# Design review: a nanobody against a bacterial GatB/YqeY domain-containing protein

Target sequence: MTLVNNIQSTMQAAMKSGDSDRVRTLRTLLAKLKEKSIEKGDDLNDGEIIKVFQTAAKQRKESAEMYEKGGRNELAEAELNELAIIEEYLPNQMSKEALAEIVDSVINETGAESMQDMGKVMPEVMKRVAGQADGSTVQELVRTRLSG

Starting nanobody (VHH): QVQLVETGGGLVQPGGSLRLSCTASGFTFSTTRPRWVRQAPGKGLEWLSGISARYGLTTYADSVKGRFTISRDNAKNTLYLQMNSLQPDDTAVYFCAASYRYIDSESGELRSTNYWGQGTQVTVSS

Computed backbone of the complex, before any changes:
């Protein structure tokens, strides 16, 4: 079963149980997925779907922080509720050990030796981590490997 | 060996409190979605509470909201469930569970590995 079909089934179940926050959140995400599929001209694979969800999650987290700083705690709570729902569809973060193995493999395969090689290492690592590590965490590890 | 071990169950009077613990070995809770689930006699599994993986958000089933509190101690690799205001219908076997969701590098599919404990009995009676 594709991730899109699983999301649609989950939304149907939420409609039956009256979980309106989940229905609204998933409907918004499905609309974004359709938009991206049209831009691509083809169905999205699960990695592409996860990237859409990562963007949506980051936006909710940033909005909640903004509302908290502005004293709008009710609005922050609404954003955090949506964030919790989106997070159910995100992969877990990769362990430091697993990430290091990927970084070391890419450095070896590309022959990277220095910071000047960052541009050929980073895209391949980010492709392989597939959203299971933050870009800043990956960048710092790659920098450490290439500068040391 | 991957293992989850629950402790802290027992017999308690109505209105009482218990704290359940679940210690993981062979993996770390901080990279998973830990949760508590219970099974009352003759009933199916009921999800009670969980912690989200990326941002650590706690969620609760309506049946326990306000009475139960989930938490974890990553240094001890231990998940907790504080249970207050217990009633006879809270009688169940309580399971610790965790899931690890990842993208399969060959297929690109989102997959899960699920870990379950053996359960600990909680009995609430006068």
């Amino acid at each position: 079963m594709t991730l899109v079909n699983n999301i649609q089934s989950t939304m149907q179940a939420a409609m039956k149980s009256g979980d309106s926050d989940r229905v609204r959140t998933l409907r918004t995400l499905l609309a974004k997925l359709k938009e991206k599929s049209i831009e691509k001209g083809d169905d999205l694979n699960d990695g592409e779907i996860i990237k859409v969800f990562q963007t949506a999650a980051k936006q909710r987290k940033e909005s909640a922080e903004m509302y908290e700083k502005g004293g709008r705690n009710e609005l922050a709570e609404a954003e955090l509720n949506e964030l919790a729902i989106i997070e159910e569809y995100l992969p877990n973060q990769m362990s430091k050990e697993a990430l290091a193995e990927i970084v070391d493999s890419v450095i070896n395969e590309t022959g990277a030796e220095s910071m000047q090689d960052m541009g050929k290492v980073m895209p391949e690592v980010m492709k392989r981590v597939a959203g299971q590590a933050d870009g800043s965490t990956v960048q710092e590890l790659v920098r450490t490997r290439l500068s040391g | 060996q991957v293992q989850l071990v629950e402790t802290g169950g027992g017999l308690v009077q109505p209105g009482g409190s218990l704290r359940l613990s679940c210690t993981a070995s062979g993996f770390t809770f901080s990279t998973t979605r830990p949760r508590w689930v219970r099974q009352a006699p003759g009933k199916g599994l009921e999800w009670l509470s969980g912690i989200s993986a990326r941002y650590g958000l706690t969620t609760y089933a309506d049946s326990v909201k306000g009475r139960f509190t989930i938490s974890r101690d990553n240094a001890k690799n231990t998940l907790y469930l504080q249970m207050n205001s217990l009633q006879p219908d809270d009688t169940a076997v309580y399971f610790c569970a965790a899931s690890y969701r990842y993208i399969d590098s060959e297929s690109g599919e989102l997959r899960s590995t699920n870990y379950w404990g053996q359960g600990t009995q909680v009995t609430v009676s006068s």

The site on this GatB/YqeY domain-containing protein combines helices and loops. The helices present nonpolar residues such as Leu3, Ile50, Leu80, Leu83 and Ala84, along with Tyr89 and the acidic Glu87 and Glu88. The loops contribute the stretch from Leu90 to Ser95, plus Gly131, Gln132 and Asp134.

All structures and outcomes described here are computational predictions, and none has been measured experimentally. Residues are numbered sequentially along each chain, without an antibody numbering scheme. Every replacement is in the binder, and each variant is compared with the parent sequence, meaning the best design up to that point. The first parent is the starting nanobody, which has no reliably predicted position on the target.

## L110I

L110I, in CDR3, is expected to leave affinity about unchanged. The variant can be placed on the target, with binder Ile110 against target Ile50, but this exchange of similar nonpolar side chains brings no clear advantage. The parent sequence stays.

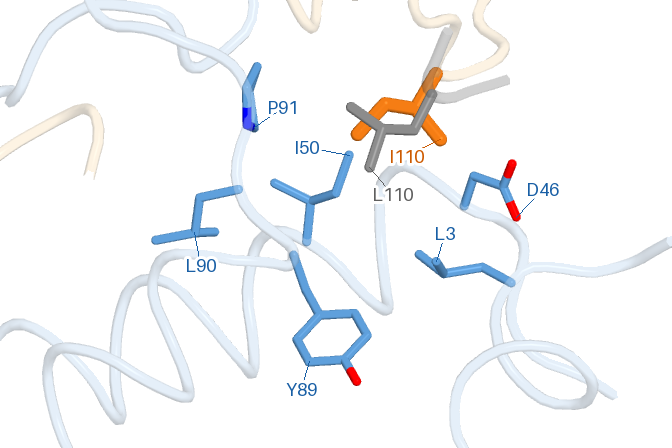
L110I, with the old side chain in gray, the new one in orange, and target Leu3, Ile50, Tyr89 and Pro91 among the residues in blue. Here and below, any dashes link polar atoms that lie close in one sampled model; the text goes by what most predictions agree on, which may be fewer bonds.

## Y100F+R101G

Together, Y100F and R101G are expected to reduce affinity. They remove a hydroxyl and a long, positively charged side chain from CDR3. Glycine may also loosen the loop, but neither parent nor variant docks convincingly, so contacts cannot explain the decline. The pair is dropped.

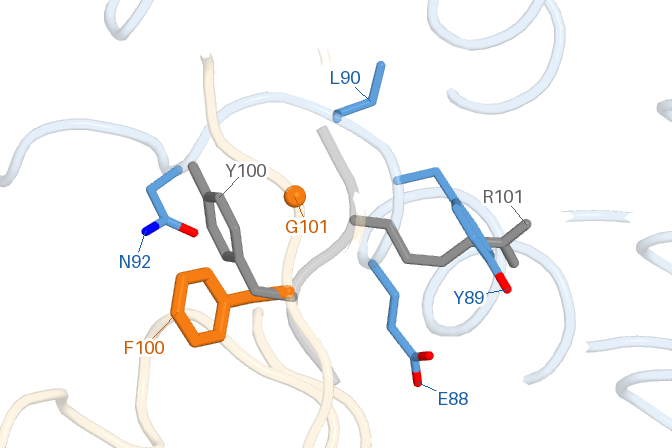
Y100F+R101G near target Glu88, Tyr89, Leu90 and Asn92, with the old binder laid onto the new pose.

## A53R+L110V

A53R+L110V is expected to reduce affinity and is not kept. CDR2 gains bulk and charge while CDR3 loses a little nonpolar surface. With no dependable complex before or after, the cause remains open.

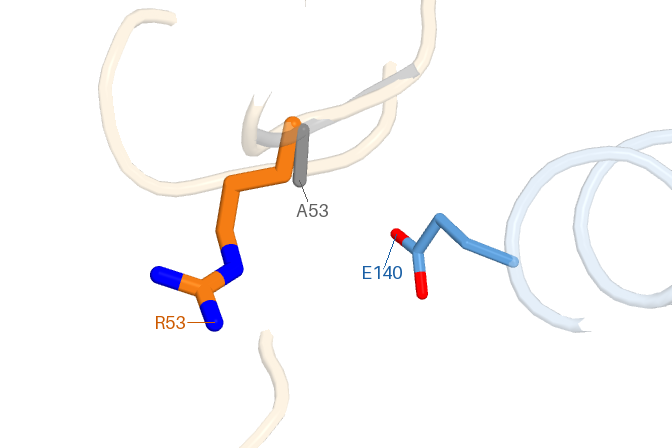
A53R and target Glu140, with the old binder superimposed on the new pose.

## L57V+I103L

The combination L57V+I103L is expected to enhance affinity and becomes the parent sequence. The nanobody now takes a defined position, with Val57 of CDR2 resting on target Leu80, Leu83 and Ala84. Binder Leu103 only grazes target Ile50, Ala130 and Gln132. A compact valine plausibly suits the nonpolar helical patch, although either replacement could be responsible for the gain.

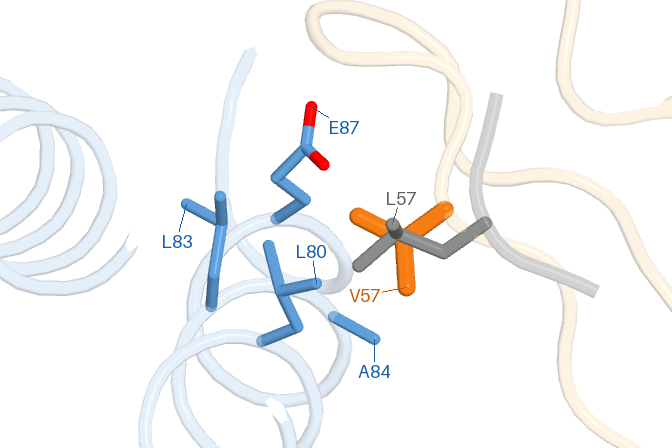
L57V beside target Leu80, Leu83, Ala84 and Glu87.

## T31R+Y55E

T31R+Y55E is expected to reduce affinity sharply and is discarded. In the parent, the backbone of binder Thr31 hydrogen-bonds to target Asn92. Binder Tyr55 lies against target Ala57, Lys61, Leu83 and Glu87, and its backbone bonds to that glutamate. The variant has no reliable placement. Losing the ring and bringing a negative charge near target Glu87 is a likely cause, though the bulky arginine may contribute.

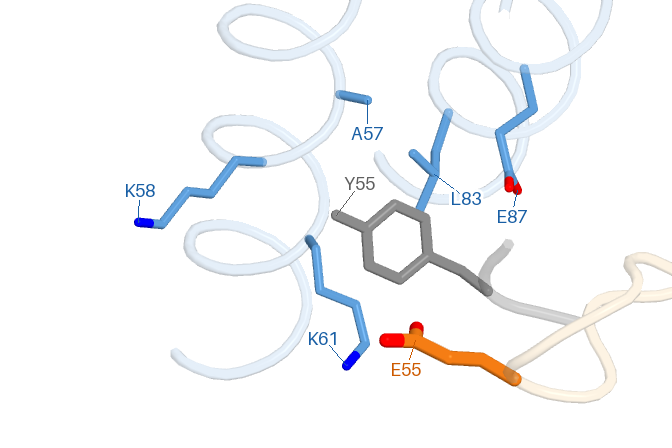
Y55E among target Ala57, Lys58, Lys61, Leu83 and Glu87, with the variant laid onto the earlier design's pose.

## R54G+R101K

Little change in affinity is expected from R54G+R101K, so the parent sequence stands. Binder Arg54 has a salt bridge to target Asp134 and a backbone hydrogen bond to Glu87, and glycine keeps neither. Binder Lys101 preserves the arginine's bonds to target Glu88 and Asn92. Elsewhere, binder Leu103 settles against target Ile50, and the backbone of binder Leu110 bonds to target Asp46, which may offset the losses.

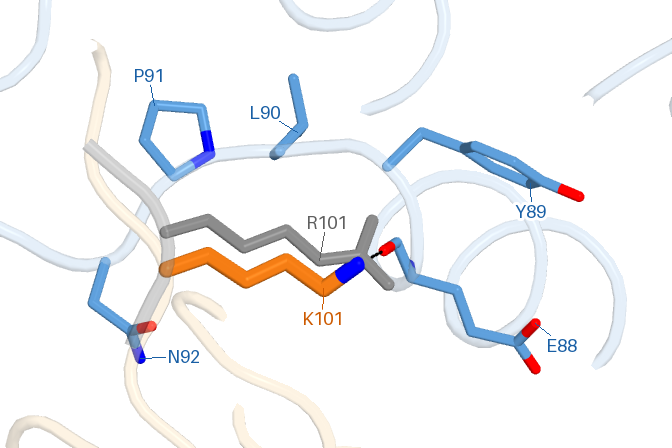
R101K alongside target Glu88, Tyr89, Leu90, Pro91 and Asn92.

## S52T

On its own, S52T is expected to enhance affinity, and it is carried forward. Ser52 in CDR2 touches target Glu87 and hydrogen-bonds to it. Threonine keeps these interactions and also reaches target Ala84. Its extra methyl group probably fills a small space against the helix while the hydroxyl continues to serve the carboxylate.

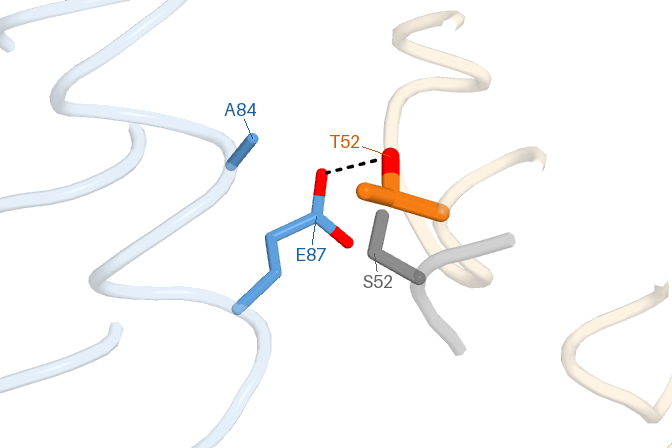
S52T next to target Ala84 and Glu87.

## R54F+R101N

With R54F+R101N, affinity is expected to stay about level, and the variant is not adopted. In this parent, binder Arg54 contacts target Gln54 and hydrogen-bonds to Gln93. Phenylalanine instead lies along target Glu87, Leu90, Asn92 and Gln93, retaining the backbone bond to Glu87. Binder Asn101 adds a bond to the backbone of target Leu90, and the backbone of binder Ala53 gains one to target Glu87. Gains and losses may roughly cancel.

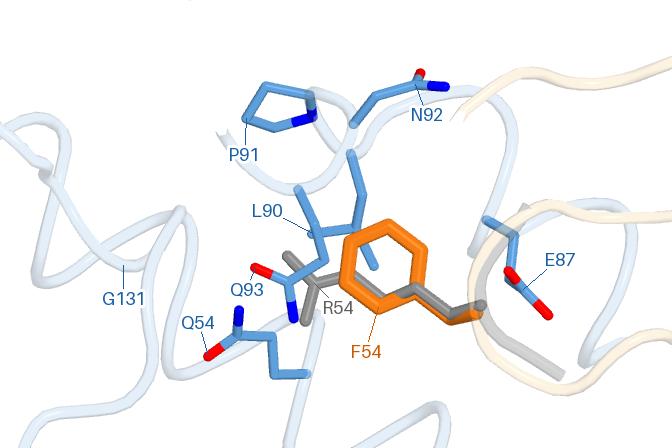
R54F with target Gln54, Glu87, Leu90, Asn92 and Gln93.

## A53G+Y100R

A53G+Y100R is expected to reduce affinity greatly and is set aside. In the parent, binder Ala53 only brushes target Glu87 and Asn92, while binder Tyr100 leans on Asn92. The variant no longer docks with any certainty. Arginine may be a poor substitute for the flat ring, or glycine may make CDR2 too flexible, and the pair does not distinguish these possibilities.

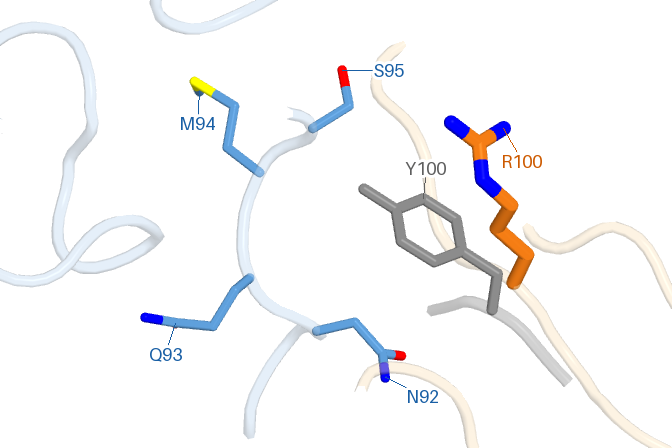
Y100R near target Asn92, Gln93, Met94 and Ser95, with the variant placed on the earlier design's pose.

## T52N

The replacement T52N is expected to reduce affinity severely, so threonine stays. Binder Thr52 fits against target Ala84 and bonds to Glu87, whereas with asparagine the whole complex becomes uncertain. Polarity alone appears insufficient here. The longer amide probably cannot reproduce the short hydroxyl geometry that serine and threonine share.

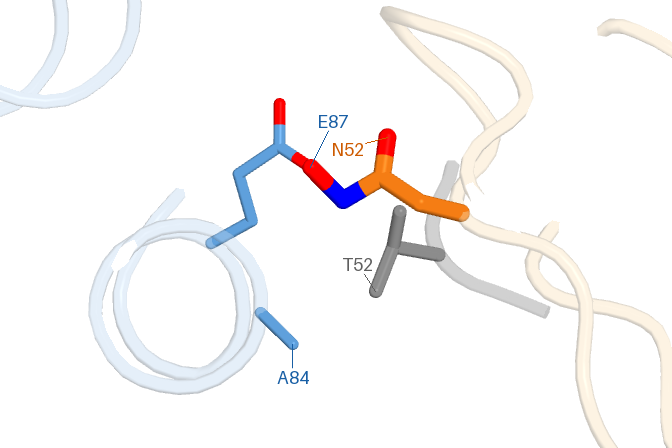
T52N beside target Ala84 and Glu87.

## T52Y+Y55R

A large reduction in affinity is expected for T52Y+Y55R, which is rejected. Both replacements alter binder residues that surround target Glu87, and no trustworthy arrangement remains. Tyrosine is probably too large for the space by target Ala84, while arginine removes a ring and brings positive charge toward target Lys61. Either could account for the result.

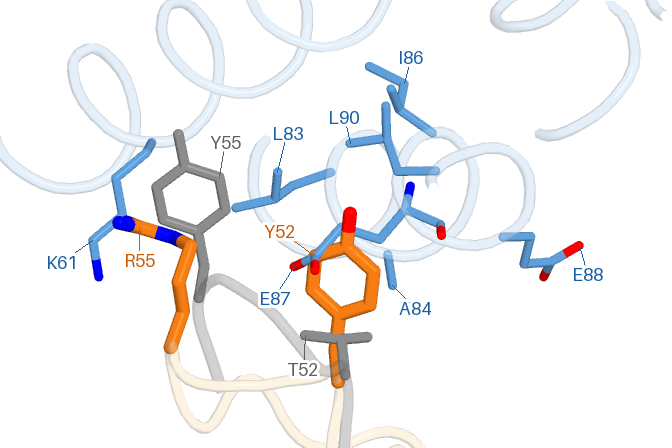
T52Y+Y55R near target Lys61, Leu83, Ala84 and Glu87, with the variant laid onto the earlier design's pose.

## T32Y+R101N

T32Y+R101N is expected to enhance affinity and becomes the parent sequence. Like the arginine before it, binder Asn101 bonds to the backbone of target Glu88, rests on Pro91 and pairs with Asn92 through its own backbone. It also reaches the backbone of target Leu90, and the backbone of binder Ser99 gains a bond to target Asn92. Binder residue 32 makes only marginal contact with target Asn92 before and after.

A short amide seems well suited to this exposed main chain. However, R101N brings no net gain when paired with R54F and is never tested alone, so a contribution from Tyr32 cannot be excluded.

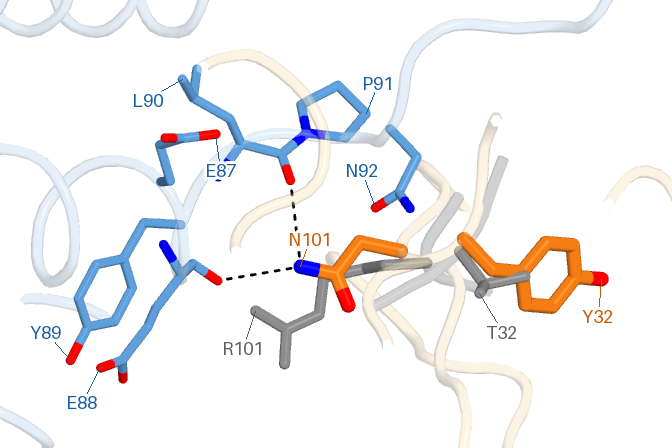
T32Y+R101N along the target segment from Glu87 to Asn92.

## R33S+A53K

Affinity is expected to remain much the same with R33S+A53K, and the parent is retained. The original residues sit at the fringe of the interface. Binder Ser33 now hydrogen-bonds to target Asn92, while binder Lys53 bonds to target Glu87 and Leu90 and lies against Leu90 and Asn92. In exchange, binder Asn101 loses its bonds to target Glu88 and Leu90, and binder Ser99 its bond to target Asn92. The binder's loops may be competing for the same short segment.

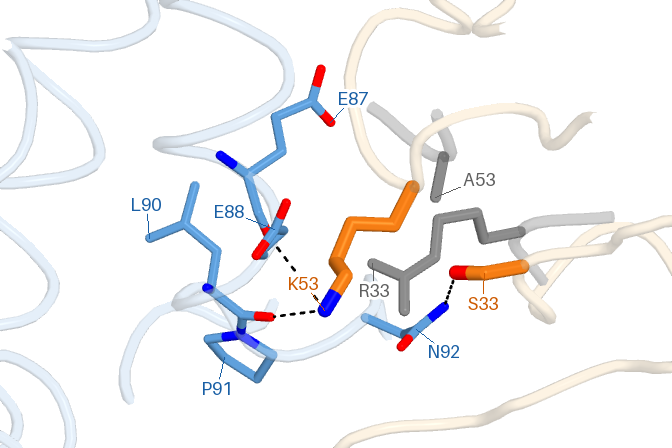
R33S+A53K with target Glu87, Glu88, Leu90, Pro91 and Asn92.

## Y100H+S107I

Y100H+S107I is expected to reduce affinity and is not kept. Binder Tyr100 covers target Asn92 and Gln93 and hydrogen-bonds to the Gln93 backbone. The smaller histidine retains only the Asn92 contact. Binder residue 107 has no consistent partner on the target in either form, so the shorter reach of histidine is the likelier explanation, though it is not isolated.

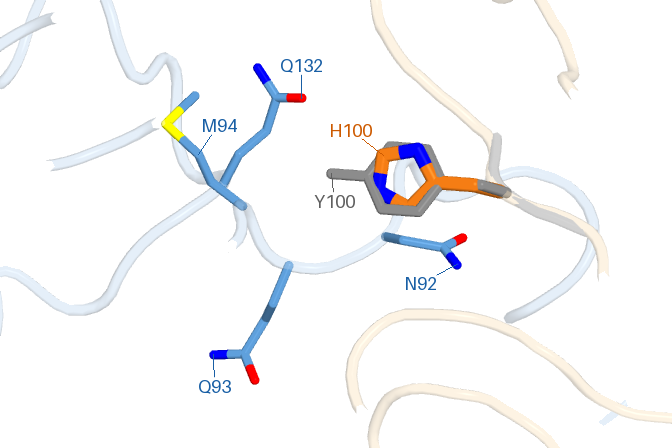
Y100H near target Asn92, Gln93, Met94 and Gln132.

## L110D

L110D is expected to reduce affinity substantially, and leucine stays. Binder Leu110 sits on a nonpolar patch formed by target Leu3, Tyr89 and Pro91. Aspartate makes no lasting contact, probably because burying a carboxylate there is costly. The disturbance extends along CDR3: Ser99 loses its bond to target Asn92, and Asn101 its bonds to target Glu88 and Leu90. A new bond from binder Arg33 to the backbone of target Leu90 apparently does not compensate.

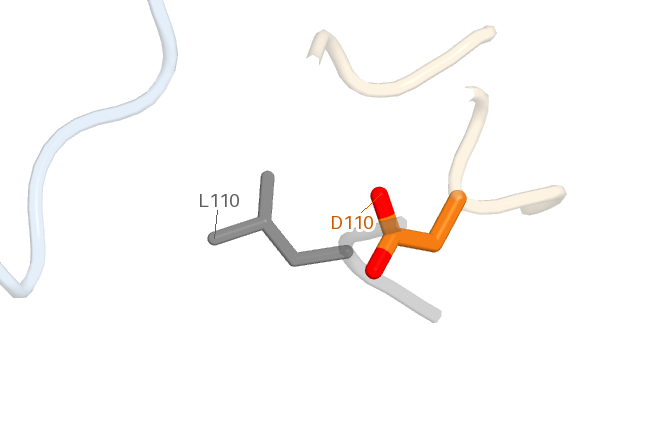
L110D with the old binder laid onto the new pose and no target residue close enough to be drawn.

## T59Y+G108V

The pair T59Y+G108V is expected to reduce affinity markedly and is dropped. Before and after, binder residue 59 only skims target Ala84, and binder residue 108 only skims target Asp46, so local contacts explain little. The nanobody shifts, however, and its Tyr100 loses the bond to the backbone of target Gln93. Added bulk or the loss of glycine's flexibility may act indirectly.

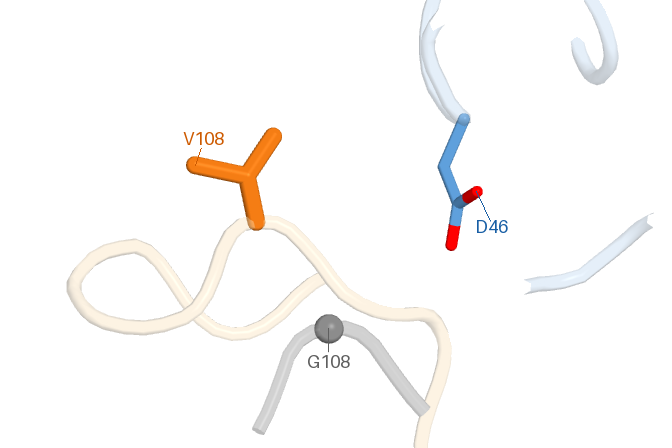
G108V beside target Asp46.

## T31S

T31S is expected to reduce affinity, so the parent sequence is unchanged. Binder Ser31 keeps the backbone bond to target Asn92 but loses threonine's contact with target Ser95. The bond from binder Tyr100 to target Gln93 also disappears. The methyl group may help steady CDR1 against the target loop.

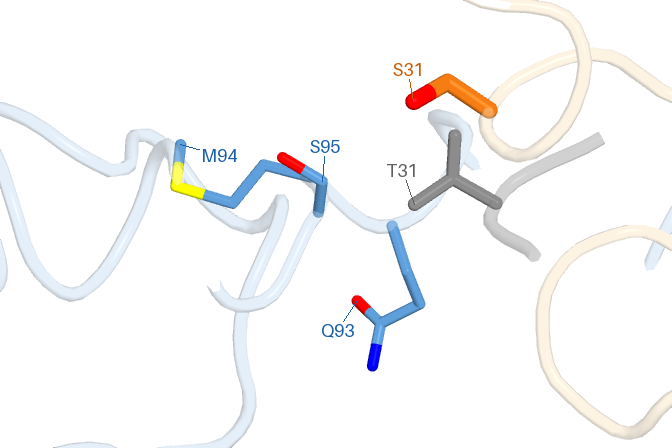
T31S near target Gln93, Met94 and Ser95.

## R54S

R54S is expected to reduce affinity and is not adopted. Serine preserves the backbone bond to target Glu87 but gives up arginine's packing and hydrogen bond with target Gln93 and its salt bridge to Asp134. Those interactions probably matter in this parent. Glycine and phenylalanine are tolerated here in earlier parents, but each comes with another replacement and new contacts that may mask the cost.

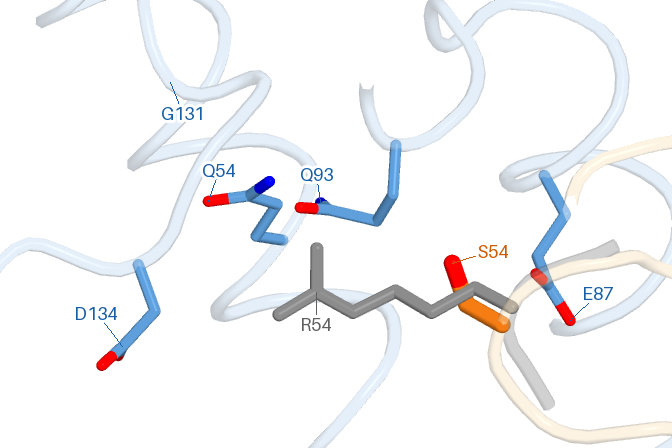
R54S with target Gln54, Glu87, Gln93, Gly131 and Asp134.

## The resulting design and what the target favors

The best design is the starting nanobody with T32Y+S52T+L57V+R101N+I103L: QVQLVETGGGLVQPGGSLRLSCTASGFTFSTYRPRWVRQAPGKGLEWLSGITARYGVTTYADSVKGRFTISRDNAKNTLYLQMNSLQPDDTAVYFCAASYNYLDSESGELRSTNYWGQGTQVTVSS

Together these replacements are expected to enhance affinity greatly over the start, although the interface is predicted with only moderate confidence.

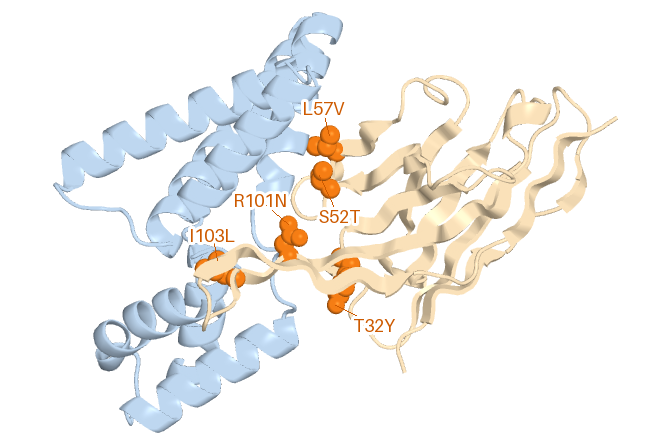
The whole final complex, with the target in pale blue, the binder in pale orange, and side chains that differ from the start as orange spheres.

The predictions favor a CDR2 fitted closely around target Glu87. Binder position 52 suits a small hydroxyl side chain, with threonine preferred to serine. Val57 and Tyr55 cover the neighboring helical surface around target Leu83, suggesting a compact nonpolar residue and an aromatic ring, though neither position is varied alone. At binder position 54, arginine reaches target Gln93 and Asp134 and is preferred to serine.

Along target Glu88 to Ser95, the predictions favor main-chain hydrogen bonds supported by close packing. Binder Ser99, Tyr100 and Asn101 supply much of this network, with a long aromatic side chain at 100 and a hydrogen-bond donor at 101. Binder Thr28 and Thr31 rest on target Ser95. Binder position 110 calls for a hydrophobic residue against target Leu3, Tyr89 and Pro91, while binder Leu103 covers target Asp46 and Ile50.

The clearest things to avoid in the binder are an acid at 110, an amide at 52, and trimming Thr31 or Arg54 to serine. Paired replacements also caution against charge at 55, replacing Tyr100, and added bulk at 52, 59 or 108. New hydrogen bonds offer little predicted benefit when they displace existing ones.